# Fitting a helical minibinder to an exo-beta-D-glucosaminidase Ig-fold domain

The surface this binder covers is mostly loop, with exposed aromatic side chains, a proline and an arginine among its features. It belongs to the Ig-fold domain of a bacterial exo-beta-D-glucosaminidase domain-containing protein, and the 83-residue binder lays two helices across it.

Target sequence: MKHSRLKSSYKMKIANGRCLVDVVLKNTSRLIAFFNQLQFLNAEMQPVRPSFYTDNFFSLMPGEVKTVTIETAERNLAGGLILRIKGWNVETVTRKLK

Starting binder: DRRRRRRRRREEREEELEALRNEESNLMRQARESLRKFVEFIDKILKKGDDEEQKELLKEIVEPPKEFIEEIMKELEKDEEED

Predicted complex (target, then binder):
């Protein structure tokens, strides 16, 4: 299967007992990147719950840029924080945020 | 003192359950909306797209997600029933 490629960056803010992460995604390939999921995980690769996403499971046209904000309670970061970006035809990427 | 601790634990548990329900509701809404857009994009590309690489990619993935897409579309059609 041919893979699309996503470039990602993030900015994290912790305030008022909340953790907010702004993730910017860009599809840097000529292929549509289908059905992309962002997910917060702890260091043991388990979902950090509850977490709230301004959008998820979306597809990106070639060259498209999208920003997603992810929020969770600051107390949920005790086990670490990893951002996983997973897509149908995109290589899975994990990034340690804390 | 014990009564106060029990009430606070109950309130915290109720708040967490509500947050988990809200998370699930938002997840389902986003998955439904995104799947609808995904199917619409695929349909447009297959019918009107000029990029053979996009069409080839779509043909490669159509069969694996086919049953998944059909199941979700049935659920979305029930939720989208018009007024």
């Amino acid at each position: 299967m041919k893979h699309s490629r996503l470039k990602s960056s993030y900015k994290m803010k912790i305030a008022n007992g909340r953790c907010l992460v702004d993730v910017v995604l860009k599809n840097t390939s000529r292929l549509i990147a289908f059905f992309n999921q962002l997910q917060f995980l702890n260091a043991e690769m388990q979902p950090v719950r509850p977490s709230f996403y301004t959008d998820n499971f979306f597809s990106l046209m070639p060259g498209e840029v999208k920003t997603v904000t992810i929020e969770t309670a600051e107390r949920n970061l005790a086990g670490g924080l990893i951002l996983r970006i997973k897509g149908w035809n995109v290589e899975t990427v994990t990034r340690k945020l804390k | 003192d014990r009564r106060r601790r029990r009430r606070r634990r109950r309130e915290e548990r109720e708040e967490e359950l509500e947050a988990l329900r809200n998370e699930e509701s938002n997840l389902m809404r986003q998955a439904r909306e995104s799947l609808r857009k995904f199917v619409e994009f695929i349909d447009k590309i297959l019918k009107k797209g000029d990029d053979e690489e996009q069409k080839e990619l779509l043909k490669e993935i159509v069969e694996p997600p086919k049953e998944f897409i059909e199941e979700i579309m049935k659920e979305l059609e029930k939720d989208e029933e018009e007024d």

Binder helix 1 runs along the target loop from R49 to F57, while helix 2 lies against the target's F34, F35 and W88. Every structure and outcome here is computed, and no affinity has been measured. Each mutant carries one replacement and is compared with the parent, meaning the best design up to that point.

## Helix 2 and the R49 loop

The first mutant is I69M, at a helix 2 position where the binder's isoleucine has no lasting contact with the target. The replacement is predicted to be harmless. Methionine finds no partner either, and although binder F38 picks up target W88, there is no net advantage. The starting design remains the parent.

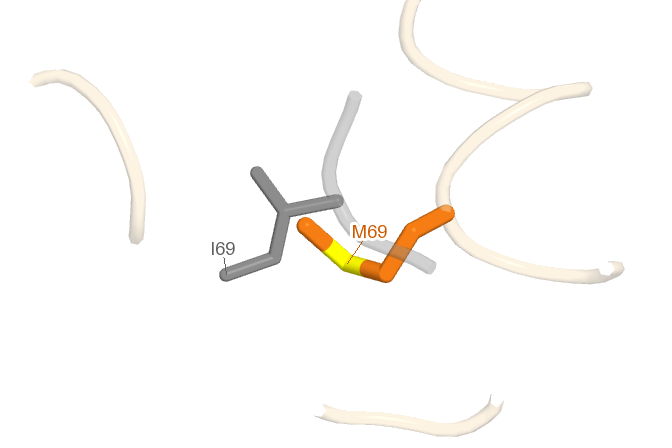
Binder I69M, with no target residue near enough to draw; close-ups show the old side chain in gray, the new one in orange and target residues in blue. Only one of the repeated predictions is pictured each time, with dashes for its possible hydrogen bonds; a bond that most other predictions lack is treated as absent in the text.

E23K reverses a charge on helix 1. The binder's glutamate lies against target R49, P50 and F52, forms a salt bridge with R49 and hydrogen-bonds to the backbone of S51. This is predicted to be very harmful, and the mutant has no reliable docked position. Lysine presumably turns attraction to the arginine into repulsion, and it cannot accept the hydrogen bond.

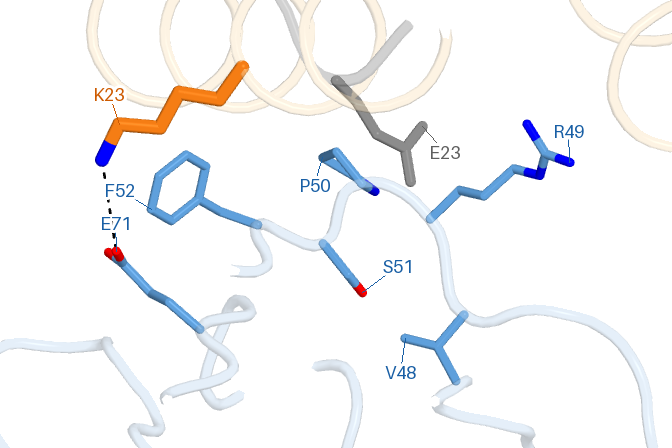
Binder E23K beside the target stretch from V48 to F52, and target E71.

F68Y adds a hydroxyl to a helix 2 ring that rests on target F35. The replacement is predicted to be helpful. Tyrosine keeps F35 and also reaches target K86, G87 and W88, while binder L27 gains target Y53 and binder I69 gains target F35. A ring with a polar tip probably suits this spot, where aromatic surface meets a lysine and exposed backbone. F68Y becomes the parent.

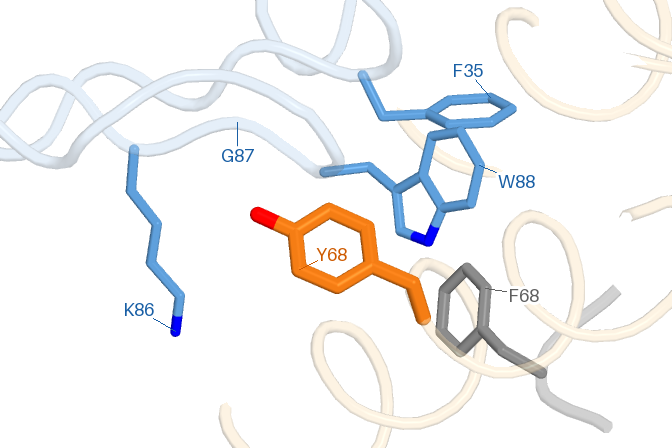
Binder F68Y with target F35, K86, G87 and W88, the old binder overlaid on the new pose.

## Helix 1 along P50, F52 and F57

Binder A31 sits against the ring of target F57, and A31D puts a carboxylate there. The prediction is that this is very harmful, with no trustworthy pose for the complex. The likely problem is that a charged group must give up water to sit against a nonpolar ring, and gets nothing in return.

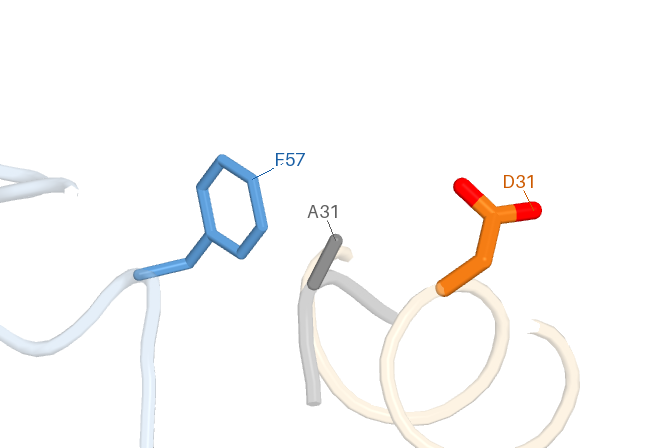
Binder A31D next to target F57.

E23F swaps the binder's glutamate, with its salt bridge to target R49 and hydrogen bond to target S51, for an aromatic ring. This too is predicted to be very harmful, and the binder cannot be placed with confidence. Target P50 and F52 might look like good neighbors for phenylalanine, but nonpolar contact apparently cannot stand in for the polar interactions.

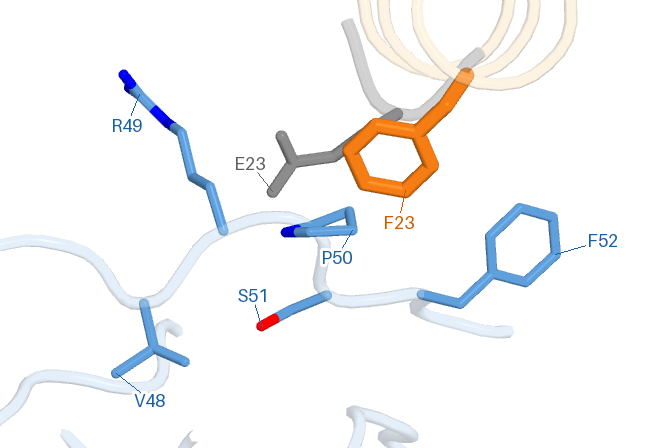
Binder E23F against target V48, R49, P50, S51 and F52.

N22Q lengthens a binder side chain that only grazes target F52. It comes out as harmless in the prediction. Glutamine makes fuller contact with F52, while binder L58 loses touch with target F34. An extra contact at the rim does not necessarily improve the whole interface, and the parent keeps N22.

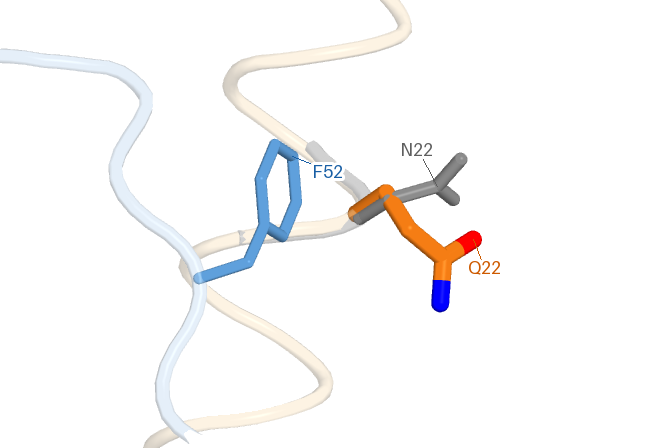
Binder N22Q near target F52.

E23Q preserves the shape of the binder side chain that spans target R49 to F52, but removes its charge. Even this is predicted to be very harmful. Glutamine retains the packing and the hydrogen bond to the backbone of target S51, but the salt bridge to R49 is gone. Contacts shift elsewhere, including a new salt bridge from binder E75 to target K86, without making up the loss. Together with lysine and phenylalanine, this points to the negative charge as the key feature of binder position 23.

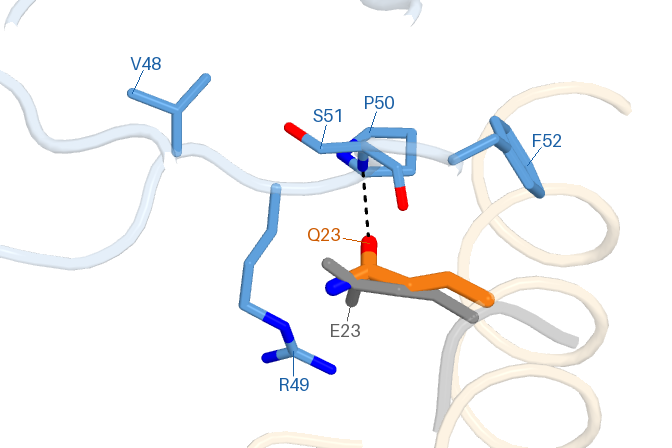
Binder E23Q alongside the target loop from V48 to F52.

A31G removes the binder methyl group that touches target F57. The replacement is predicted to be harmful, though less so than aspartate. Glycine hardly reaches the ring, and binder L27 and L58 lose target Y53 and F34, respectively. Thinner packing is a plausible cause, as is glycine's tendency to loosen a helix.

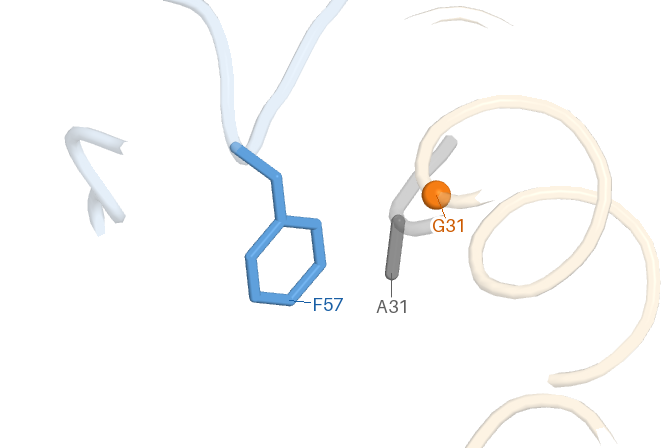
Binder A31G facing target F57.

## The W88 and P50 sides of the site

On helix 2, I61M replaces a branched binder residue that leans on target W88. The predicted effect is harmless. Methionine holds W88 and adds target F34, while binder Q54 loses a hydrogen bond to the backbone of target R30. Either nonpolar side chain seems adequate, so I61 stays.

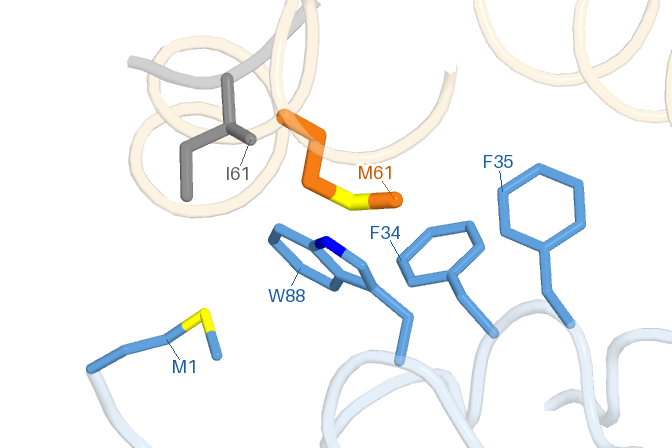
Binder I61M among target M1, F34, F35 and W88.

A19F greatly enlarges a binder residue that sits on target P50. It is predicted to be very harmful, leaving no dependable binding pose. Helix 1 probably passes too close to the loop to admit a ring, and pushing it away could disturb binder E23 one turn along. With only this replacement tested at the position, crowding remains an inference.

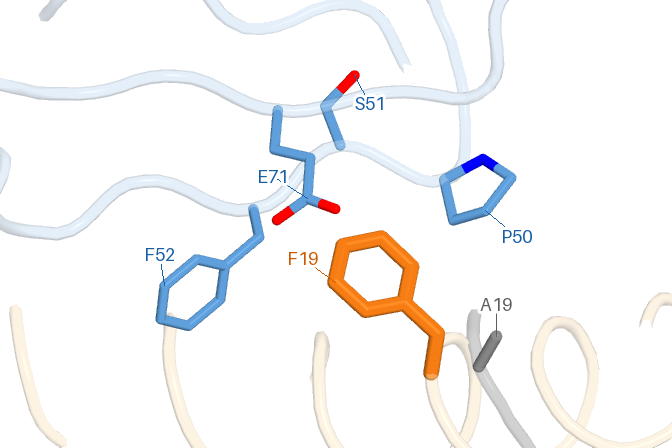
Binder A19F with target P50, S51, F52 and E71.

## The binder's acidic tail

The binder's C-terminal aspartate forms a salt bridge with target R49, and D83Y exchanges it for tyrosine. This is predicted to be harmless. Tyrosine has no consistent target contact, and binder L58 slips off target F34. Unlike the bridge from binder E23, this one appears dispensable, perhaps because a chain end is mobile and well hydrated. The parent is unchanged.

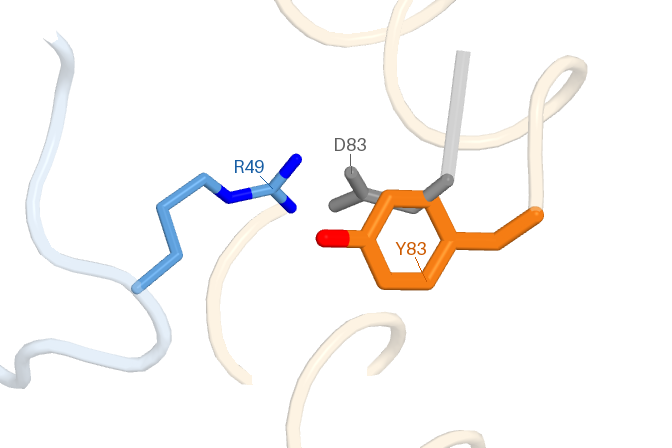
Binder D83Y and target R49.

D79E extends a binder acid that just brushes target P47 and R49. The prediction again is a harmless change. Glutamate settles on no target residue, and binder Q54 loses its hydrogen bonds to the backbone of target R30 and I32. Neither loss seems to matter much, and D79 is kept.

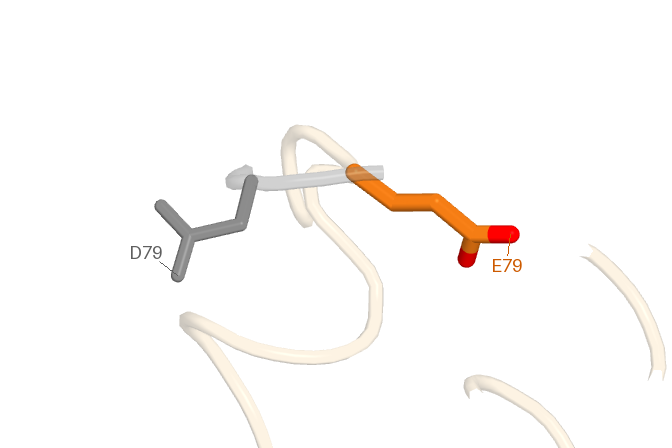
Binder D79E, with the old binder overlaid on the new pose and no target residue within drawing range.

## Nonpolar positions on helix 1

Binder L20 lies across target R49 and P50, and L20Q makes it polar. The replacement is predicted to be very harmful. The new residue still touches P50 and has a backbone hydrogen bond with R49, but it no longer packs against the arginine. Leucine likely supplies nonpolar cover for the proline and the arginine's carbon chain, and it may also shelter the salt bridge from binder E23.

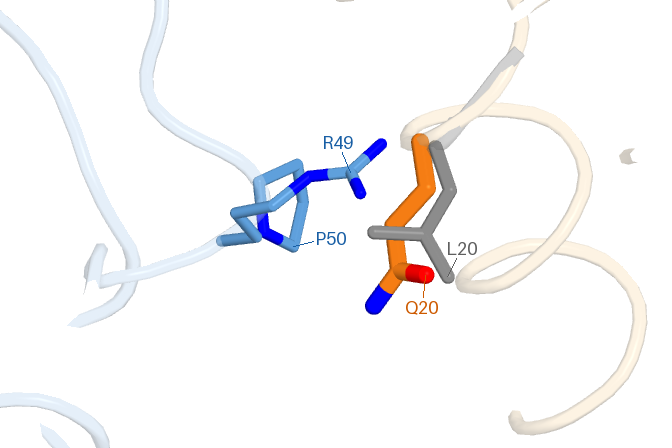
Binder L20Q over target R49 and P50.

L27F puts a ring in place of the binder leucine that fits among target Y53, N56 and F57. This one is predicted to be harmful. Phenylalanine keeps only F57, and a new contact from binder N22 to target F52 does not compensate. The flat, rigid ring probably follows this part of the loop less well than a branched side chain does.

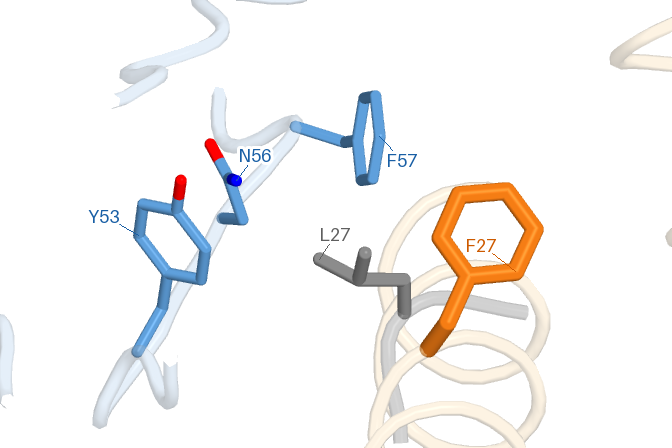
Binder L27F with target Y53, N56 and F57.

A31F brings a much larger side chain to the binder position resting on target F57. It is predicted to be harmless. The ring maintains that contact, binder Y68 gains a hydrogen bond to the backbone of target F35, and binder D79 forms a salt bridge with target R49. Given the aspartate and glycine results, position 31 seems to need a nonpolar side chain but to allow a range of sizes. The contacts do not explain why the additions bring no gain, and alanine stays.

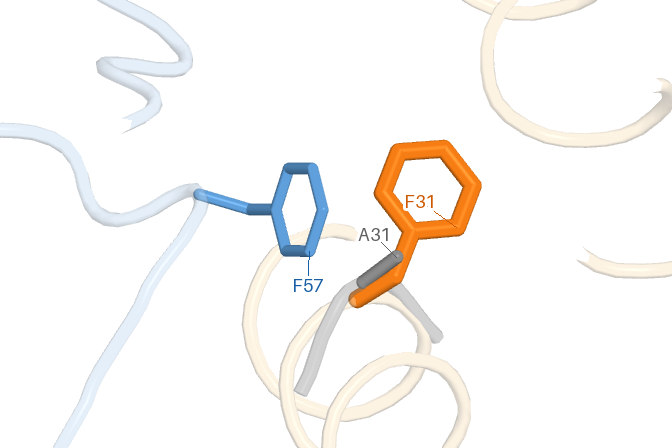
Binder A31F against target F57.

## Around F34 and F35

F38Y adds a hydroxyl to the binder ring that contacts target F34 and F35. In the prediction it is harmless. Tyrosine keeps both partners, while binder Q54 lets go of target R30 and I32. The ring probably does the work here, as the hydroxyl finds no new partner, and the parent retains F38.

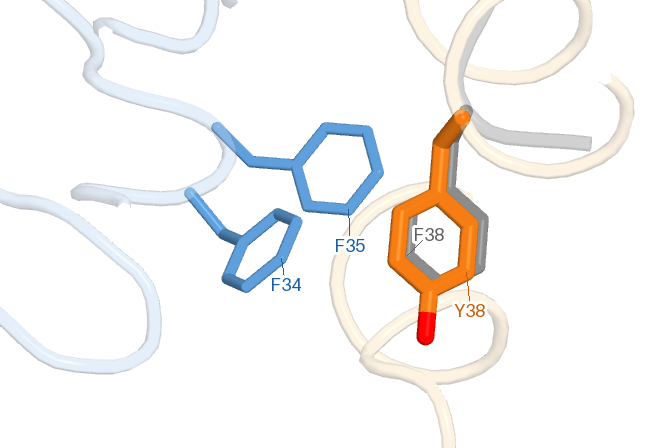
Binder F38Y beside target F34 and F35.

F41L shrinks a binder residue that touches target I32 and M61. This replacement is also predicted to be harmless. Leucine keeps M61 but loses I32, and the contacts from binder Q54 to target R30 and I32 disappear again. That edge of the site appears to contribute little. F41 is retained.

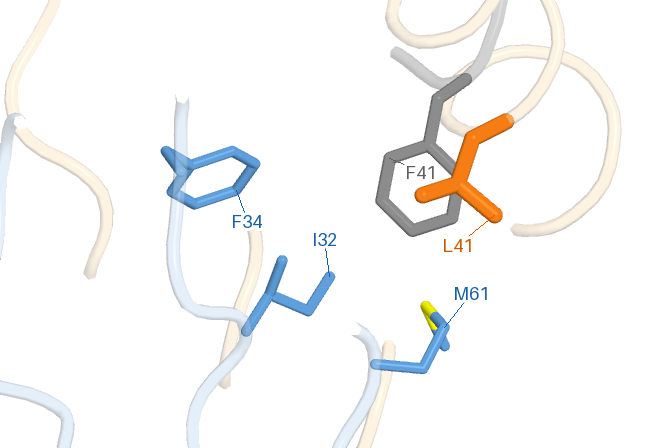
Binder F41L near target I32, F34 and M61.

I69M is now made in the parent containing Y68, where the binder's isoleucine touches target F35. Here it is predicted to be very helpful. Methionine spans target F35 and F57, binder P65 gains target F34, and binder E24 forms a salt bridge with target R49, while binder Q54 loses target R30 and I32. The mutant becomes the parent.

The same replacement makes no difference in the starting design, and F68Y is the only change between the two backgrounds. A reasonable reading is that tyrosine seats helix 2 so that the long, flexible methionine can reach both target rings.

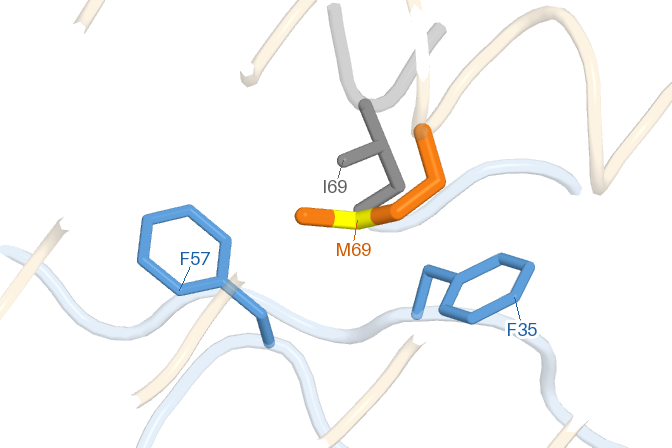
Binder I69M with target F35 and F57.

## The C terminus and R49

D83V replaces the binder's terminal aspartate, which in this parent makes only glancing contact with target R49. The change is predicted to be harmless. Valine has no stable target contact, and the salt bridge from binder E24 to R49 drops out with no evident cost. As with tyrosine, the terminal side chain appears unimportant, so D83 stays.

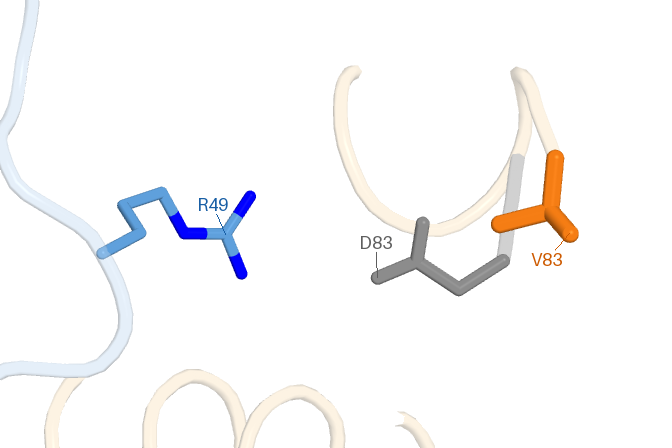
Binder D83V and target R49.

## What the target asks of a binder

The best design carries F68Y and I69M. It is predicted to be far better than the start, with a confidently modelled interface.

Final binder: DRRRRRRRRREEREEELEALRNEESNLMRQARESLRKFVEFIDKILKKGDDEEQKELLKEIVEPPKEYMEEIMKELEKDEEED

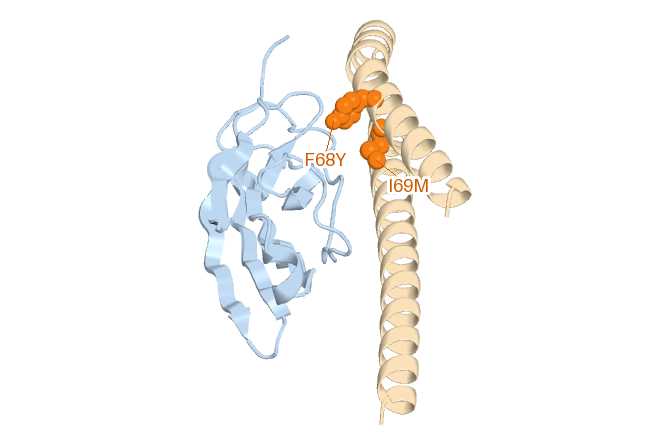
The final complex, with the target in pale blue, the binder in pale orange and the side chains changed from the start as orange spheres.

At the target's R49 and P50, the predictions favor a glutamate at binder position 23 that pairs with R49 and hydrogen-bonds to the S51 backbone. They also favor leucine at binder position 20 and a small residue at 19. Avoid neutralizing or reversing the charge at 23, making 20 polar or putting a ring at 19.

Around target Y53 and F57, they favor leucine over phenylalanine at binder position 27 and a nonpolar side chain at 31, where alanine is enough and aspartate and glycine should be avoided. On helix 2, they favor tyrosine at binder position 68, against target F35, G87 and W88, together with methionine at 69 linking target F35 and F57. That methionine shows a predicted benefit only with the tyrosine present.

Binder positions 38, 41 and 61 accept the similar side chains tried, as do 22 and 79, and 83 tolerates losing its charge. The predictions give little reason to chase extra contacts at the rim or tail, and favor keeping the R49 anchor intact while filling the space between the target's aromatic rings.